Interviewer: The target is a DUF2170 domain-containing protein from Gammaproteobacteria, with this sequence: MSALQNLMDQVINLKDDNRNGLDFEYQLIKGDVDVAEVVIKEREELPIFLTIADEQILCICYLWGEDEIRQSTRLEMMQAMLEINIPMPLSSFAKIGDKYVVFGAMSLNSSAIDVALELSMLSENALDAIEAMSQYLL

The starting minibinder is: SEEERRQALRNELKLLRFRVRSLERAARTPYAASVFPSEEAREAYISELQREEDRINEALAEVS

Modelled complex:
Amino acid sequence: MSALQNLMDQVINLKDDNRNGLDFEYQLIKGDVDVAEVVIKEREELPIFLTIADEQILCICYLWGEDEIRQSTRLEMMQAMLEINIPMPLSSFAKIGDKYVVFGAMSLNSSAIDVALELSMLSENALDAIEAMSQYLL
Amino acid sequence: SEEERRQALRNELKLLRFRVRSLERAARTPYAASVFPSEEAREAYISELQREEDRINEALAEVS
Repeated sequence: MSALQNLMDQVINLKDDNRNGLDFEYQLIKGDVDVAEVVIKEREELPIFLTIADEQILCICYLWGEDEIRQSTRLEMMQAMLEINIPMPLSSFAKIGDKYVVFGAMSLNSSAIDVALELSMLSENALDAIEAMSQYLL
Repeated sequence: SEEERRQALRNELKLLRFRVRSLERAARTPYAASVFPSEEAREAYISELQREEDRINEALAEVS
């Protein structure tokens, strides 16, 4: 069983208190680097992609693409993202190719409880971002 | 127009509320204090956000 499967099995089997009241499921996506597609019950439209890289555990939630934003306010959106990165806990806005994301990076020594907290905060941050930044979307 | 101004104020309020919710969420983590150099700095930041929210709500009341 891979380290990724071991970690995710621990996360989904945490007691309620240690899962921040959320229910996680996952499916493994095999590839050059294995990825866990993590789905939170009642938030299935916002999957989180978790991987264990050489130096860190990385969690990514995709928000929208360049083709989904109003280009006339693109710079205003990016400035808001940069400013919100400071108060936003455990997650940051970033760009991967033509996609805007929120992501979190964690130590390889992170426990399943640490990962559950990260997934919980990332999901909440992503939901808030979509609501708060609707003015920038087509 | 008046409607455009009203919508701009609502959009500003959404971004402000996101910052407030982010700080409330951060308080539920072990890292709440690490973002600010002191508790006084954190309290000042929160107070400024609250004052700005009040200003926006007052402006919205005047436009309606």

Designer: All structures here, and all judgments of stronger or weaker binding, are computed rather than measured.

Interviewer: Is the Leu15→Ser + Arg25→Lys version a better binder than its parent, the starting design?

Designer: No, it is predicted to be poorer. In the parent, binder Leu15 rests against target Ala132 and Tyr136. Binder Arg25 lies across target Pro89 and Met121, forms salt bridges with Glu124 and Asp128, and hydrogen-bonds to Asn125. The variant has no reliable pose, but serine offers less nonpolar surface, and lysine probably cannot reproduce arginine's polar network.

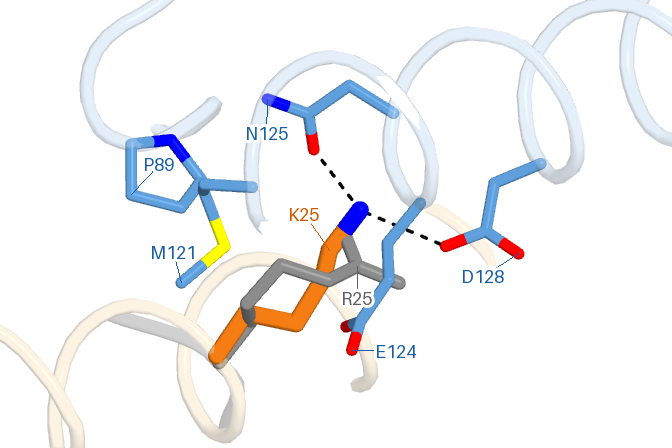
Arg25→Lys, with the old side chain gray, the new one orange, and target Pro89, Met121, Glu124, Asn125 and Asp128 blue. The close-ups each come from a single predicted structure, whose polar contacts are dashed; some don't hold up in repeat predictions, and the text doesn't count them.

Interviewer: Rank Leu15→Pro + Arg19→Ala + Val35→Ala against the parent. Which binds more strongly?

Designer: The parent, by prediction. The edits replace binder Leu15 again, along with Arg19, which pairs with target Glu83, and Val35, which touches target Ile86. Where the variant sits is uncertain. Proline may also distort the binder's first helix, which carries most of the interface.

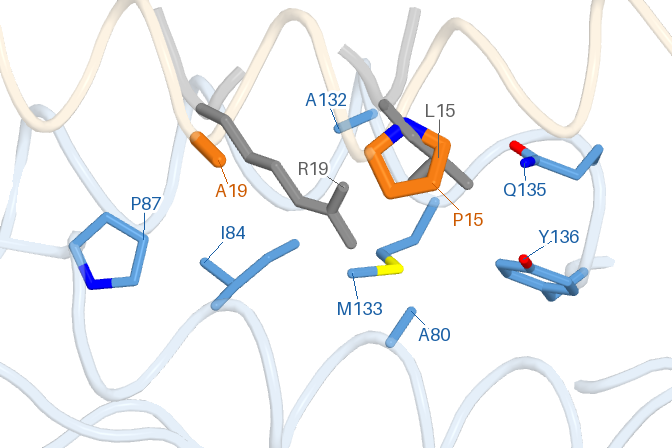
Leu15→Pro + Arg19→Ala, with target residues including Ile84, Pro87, Ala132 and Tyr136.

Interviewer: Does Phe18→Arg + Ser64→Gln leave affinity intact?

Designer: No, predicted affinity drops. Binder Phe18 nestles among target Ile84, Met88, Phe93, Asp128, Ala129 and Ala132, a mostly nonpolar pocket where a charge would probably be costly to bury. The variant cannot be placed with confidence, but binder Ser64 has no steady partner to lose, so I suspect position 18.

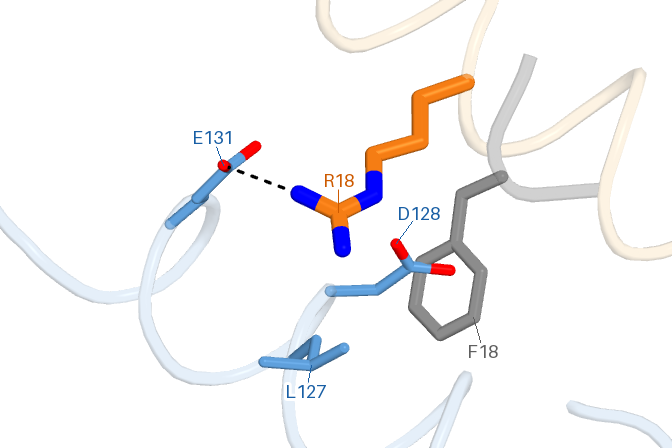
Phe18→Arg, with the old binder laid onto the new pose, and target Leu127, Asp128 and Glu131.

Interviewer: What's the likely effect of Lys14→Ile + Arg19→Phe + Val35→Leu?

Designer: A predicted loss in binding. Isoleucine cannot make binder Lys14's hydrogen bond to target Ser134, nor can phenylalanine keep the salt bridge to target Glu83. With no trustworthy pose, I cannot tell what the new side chains touch or which edit matters.

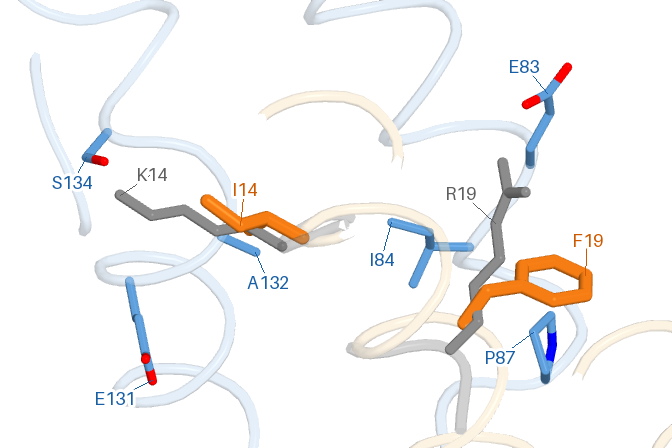
Arg19→Phe + Lys14→Ile, with target residues including Glu83, Ile84, Ala132 and Ser134.

Interviewer: Does Phe18→Arg + Arg19→Phe + Asn57→Ser make a better binder than the parent?

Designer: No, a poorer one is predicted, and its placement is unresolved. The binder gives up both the ring in the target's pocket and the salt bridge to target Glu83. Binder Asn57, in the third helix, has no stable target contact and seems a less likely cause.

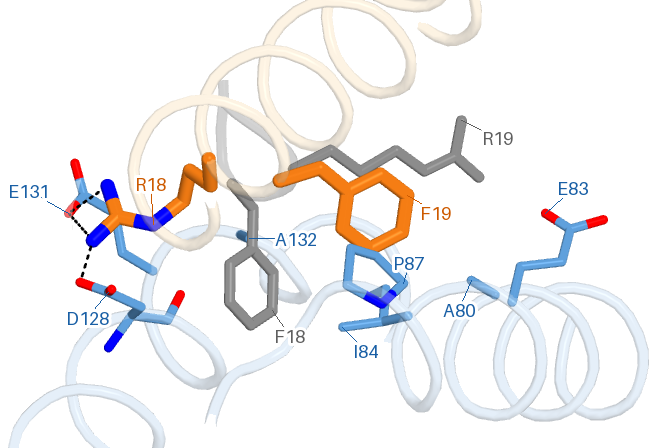
Phe18→Arg + Arg19→Phe, with target residues including Glu83, Ile84, Asp128 and Ala132.

Interviewer: Which binds more strongly, Ser22→Trp + Arg25→Asn or the parent?

Designer: The parent is modelled as stronger. Its small Ser22 sits against target Pro87, where tryptophan may not fit, and asparagine is probably too short to span binder Arg25's partners, besides lacking its charge. No dependable pose emerges to test either idea.

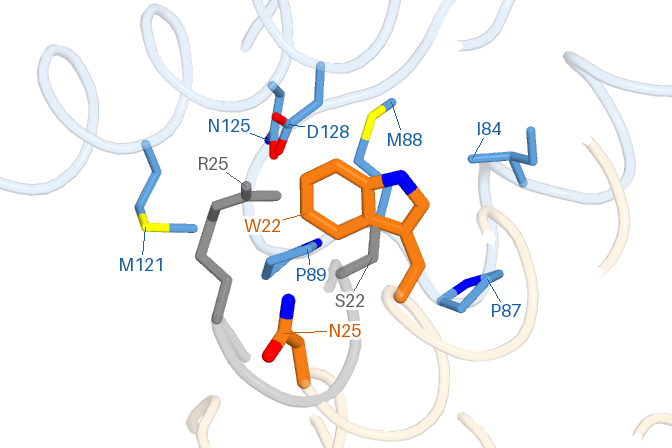
Ser22→Trp + Arg25→Asn, with target residues including Pro87, Pro89, Asn125 and Asp128.

Interviewer: Is affinity unchanged by Leu9→Met + Arg19→Trp?

Designer: No, predicted affinity actually increases greatly, and this becomes the parent. Binder position 19 trades its salt bridge with target Glu83 for packing against Glu83, Ile84 and Pro87. Elsewhere, binder Arg17 gains a salt bridge to target Glu131, binder Arg25 and Arg28 lose theirs to target Glu124, and binder Lys14 loses its hydrogen bond.

Binder position 9 has no steady contact before or after, so tryptophan is the likelier contributor, though it is not tested alone. Its broad indole may cover this patch better than phenylalanine, but both phenylalanine variants carry other edits too.

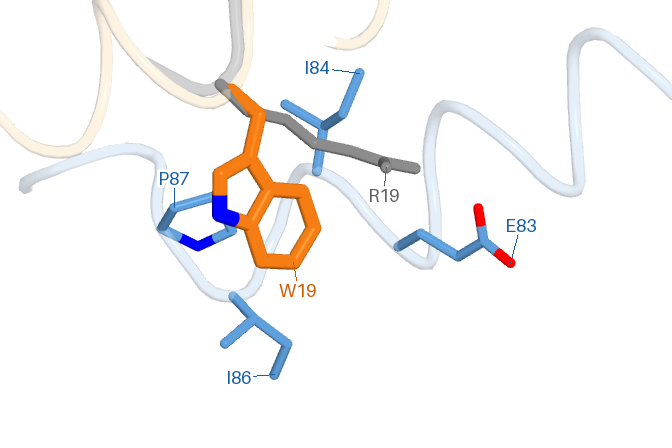
Arg19→Trp, with target Glu83, Ile84, Ile86 and Pro87.

Interviewer: What should we expect from Leu23→Ala + Ala26→Arg + Gln50→Glu on this new parent?

Designer: A loss in computed binding. Binder Ala23 only grazes target Pro87, which leucine packs against, and binder Phe18 loses touch with target Met88. The new Arg26 hydrogen-bonds to the backbone of target Ile86 and meets Pro87 and Pro89, while binder Glu50 has no steady partner. The added contacts apparently fail to repay the lost packing.

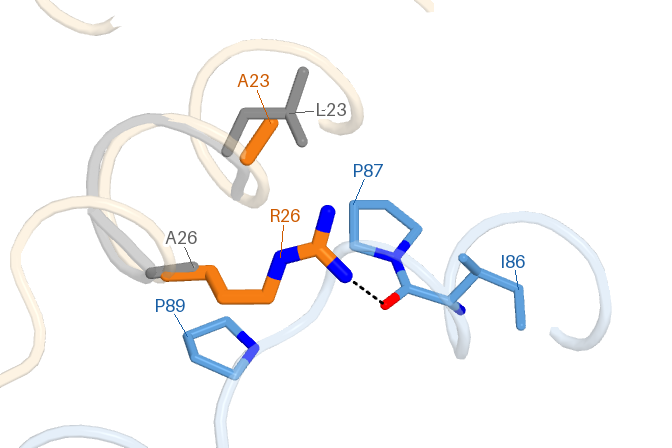
Ala26→Arg + Leu23→Ala, with target Ile86, Pro87 and Pro89.

Interviewer: Is Leu23→Ile + Pro30→Trp + Tyr31→Arg better than the parent?

Designer: No, it is predicted to be far poorer. In the parent's second helix, Pro30 and Tyr31 lean on target Leu117, and the tyrosine also touches target Leu90 and hydrogen-bonds to Asp114. Neither replacement keeps a steady contact, and binder Ile23 hardly reaches target Pro87. The binder seems to lose a second foothold.

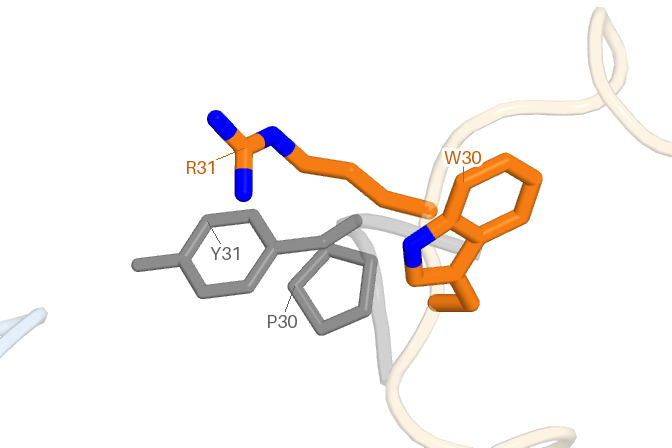
Tyr31→Arg + Pro30→Trp, with the old binder laid onto the new pose and no target residue near enough to draw.

Interviewer: How does Asn11→Thr + Phe18→Arg + Ala26→Arg rank against the parent?

Designer: The parent is predicted to bind far more strongly. Binder Asn11 hydrogen-bonds to target Gln135, and binder Ala26 sits against target Pro89. Either contact could suffer, though the variant's pose is too uncertain to say. Arginine in place of the pocket-filling ring is again a plausible cause.

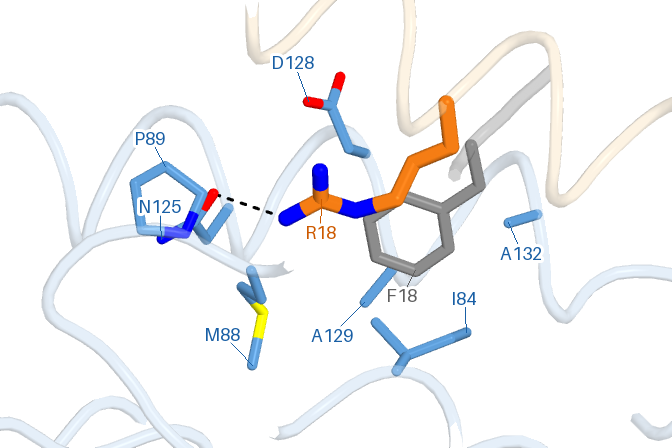
Phe18→Arg, with target residues including Ile84, Met88, Asp128 and Ala132.

Interviewer: Does Phe18→Gln + Arg25→Lys + Thr29→Leu preserve affinity?

Designer: No, computed affinity drops sharply, and no convincing pose remains. Glutamine is neutral, which hints that avoiding charge is not enough for the target's pocket. However, binder Arg25 also goes, as does Thr29, a loop residue touching target Met121, so the blame cannot be assigned.

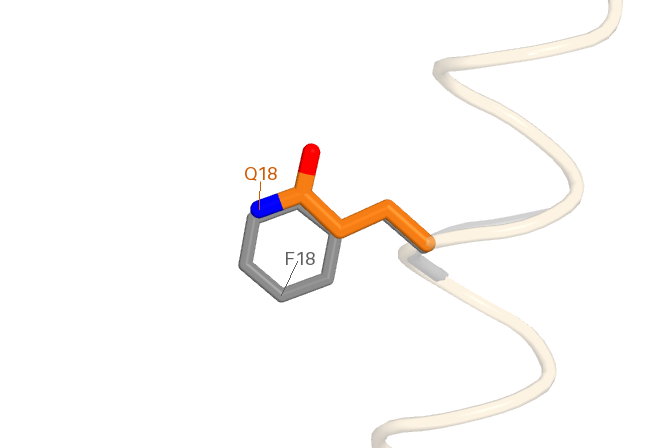
Phe18→Gln, with the old binder laid onto the new pose and no target residue near enough to draw.

Interviewer: What's the likely effect of Phe18→His + Ala26→Lys + Thr29→Val?

Designer: A large predicted loss. Histidine keeps a ring but is smaller and more polar than phenylalanine, so it may suit the nonpolar pocket poorly. Lysine could also crowd target Pro89, and valine removes a hydroxyl near target Met121. These remain inferences, since the variant has no settled position.

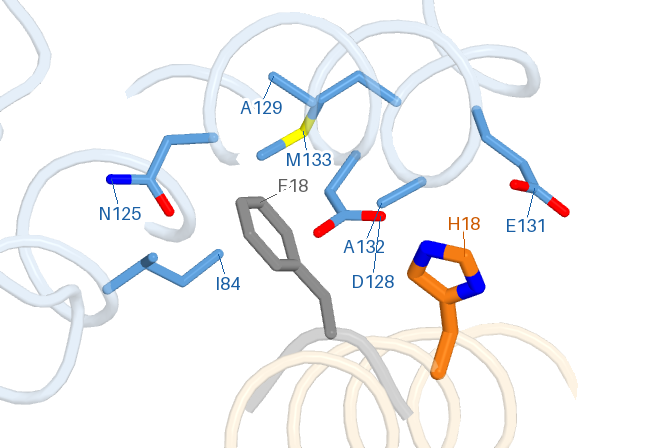
Phe18→His, with target residues including Ile84, Asp128, Ala129 and Ala132.

Interviewer: Is the Arg17→Asp + Trp19→Ile version a better binder than the parent?

Designer: No, it is modelled as much poorer, with no reliable pose. Aspartate puts a negative charge where binder Arg17 pairs with target Glu131, inviting repulsion. Isoleucine is nonpolar but probably too small to cover target Glu83, Ile84 and Pro87 as tryptophan does.

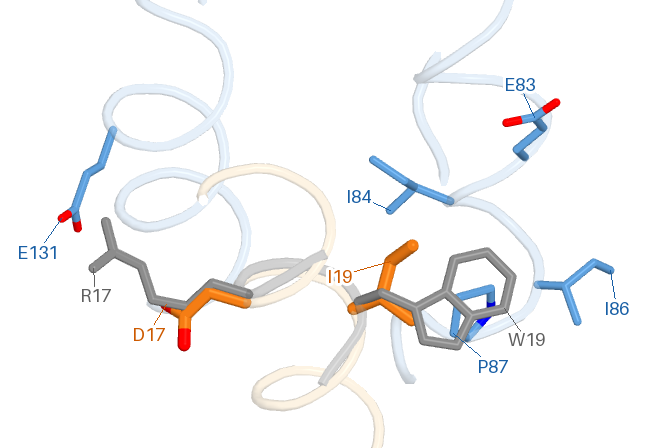
Trp19→Ile + Arg17→Asp, with target Glu83, Ile84, Ile86, Pro87 and Glu131.

Interviewer: Rank Ala26→Leu + Thr29→Trp against the parent.

Designer: The parent's predicted binding is much stronger. Its Ala26 and Thr29 are small residues lying against target Pro89 and Met121, respectively. The variant cannot be placed reliably, but extra bulk here may hold the two surfaces apart, even when that bulk is hydrophobic.

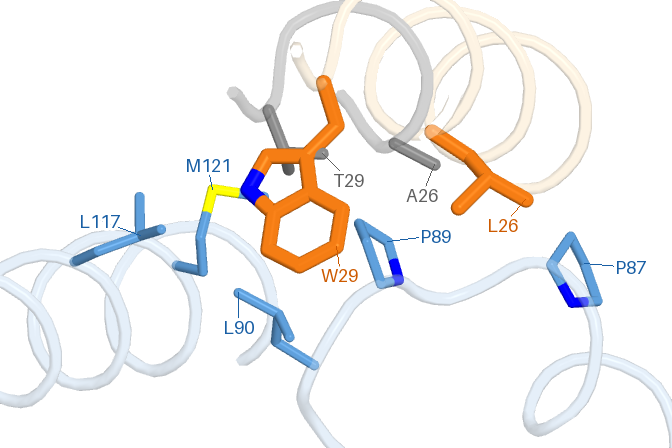
Ala26→Leu + Thr29→Trp, with target residues including Pro89, Leu90, Leu117 and Met121.

Interviewer: Does Asn11→Ser + Leu15→Tyr leave affinity intact?

Designer: No, modelled affinity drops. Binder Ser11 still touches target Gln135 but lacks the hydrogen bond. Binder Leu15 meets target Ala80 in this parent, and tyrosine keeps that contact while adding target Ile84 and a hydrogen bond to Glu83. Yet binder Phe18 again loses target Met88, so the larger neighbor may disturb its seating.

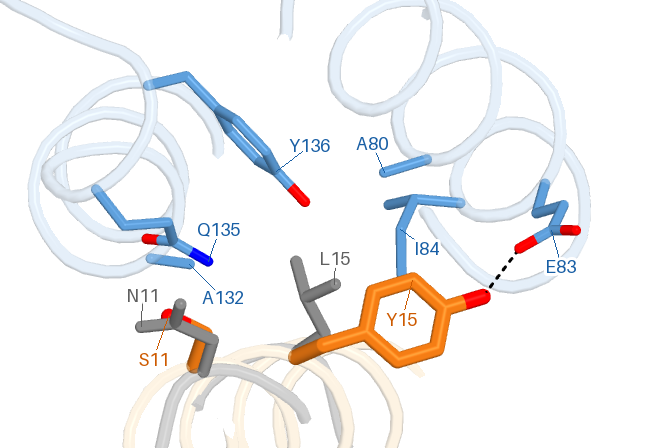
Leu15→Tyr + Asn11→Ser, with target residues including Ala80, Glu83, Ile84 and Gln135.

Interviewer: What's the likely effect of Asn11→Asp + Lys14→Leu + Val35→Asn?

Designer: A predicted gain in binding, so these edits are kept. Binder Asp11 touches target Gln135 without the former hydrogen bond. Binder Leu14 only brushes target Glu131 and Ala132, much as lysine brushes Ala132 and Ser134, and binder position 35 has no steady contact in either design. The contacts do not explain the gain.

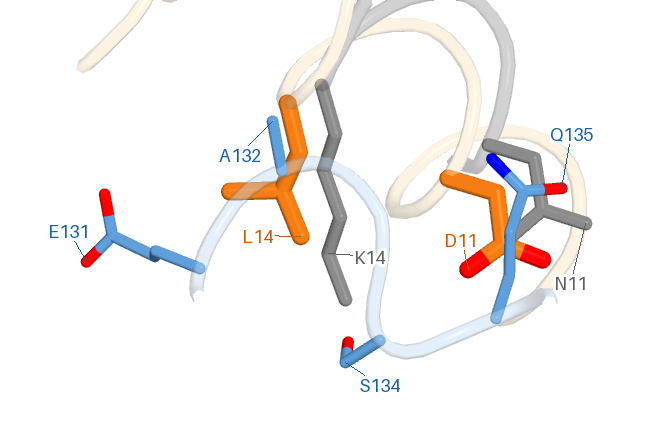
Asn11→Asp + Lys14→Leu, with target Glu131, Ala132, Ser134 and Gln135.

Interviewer: Which design is best overall?

Designer: The one carrying Leu9→Met + Asn11→Asp + Lys14→Leu + Arg19→Trp + Val35→Asn. It is predicted to bind far better than the start, and its interface is modelled with confidence. Its sequence is: SEEERRQAMRDELLLLRFWVRSLERAARTPYAASNFPSEEAREAYISELQREEDRINEALAEVS

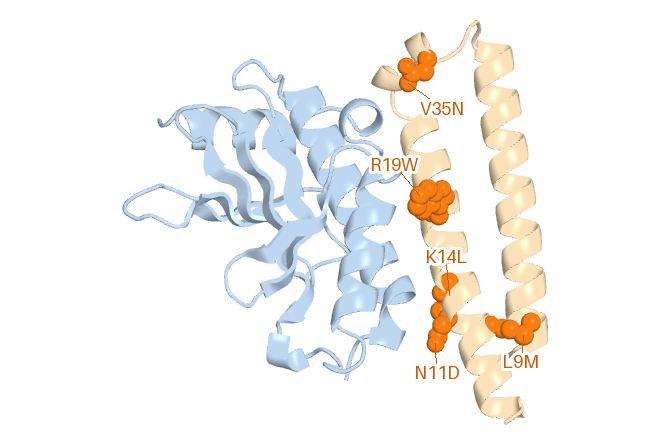
The whole final complex, with the target pale blue, the binder pale orange and side chains that differ from the start as orange spheres.

Interviewer: What does this target want from a binder?

Designer: The predictions favor a helix with two neighboring aromatics: Phe18 in the target pocket around Ile84, Met88 and Phe93, and Trp19 over target Glu83, Ile84 and Pro87. Binder Arg17, Arg21 and Arg25 supply positive charge along the target's acidic helix, at Asp128 and Glu131.

Around that core, they favor leucines at binder positions 15 and 23, and small side chains at 22, 26 and 29, facing target Pro87, Pro89 and Met121. Binder Pro30 and Tyr31 extend the interface to target Leu90, Asp114 and Leu117.

They argue against polar or charged replacements for binder Phe18, shortening Arg25, an acid at 17, proline within the first helix, added bulk at the small positions, and replacing Pro30 and Tyr31. Every trial combines edits, so each preference for a single position is an inference.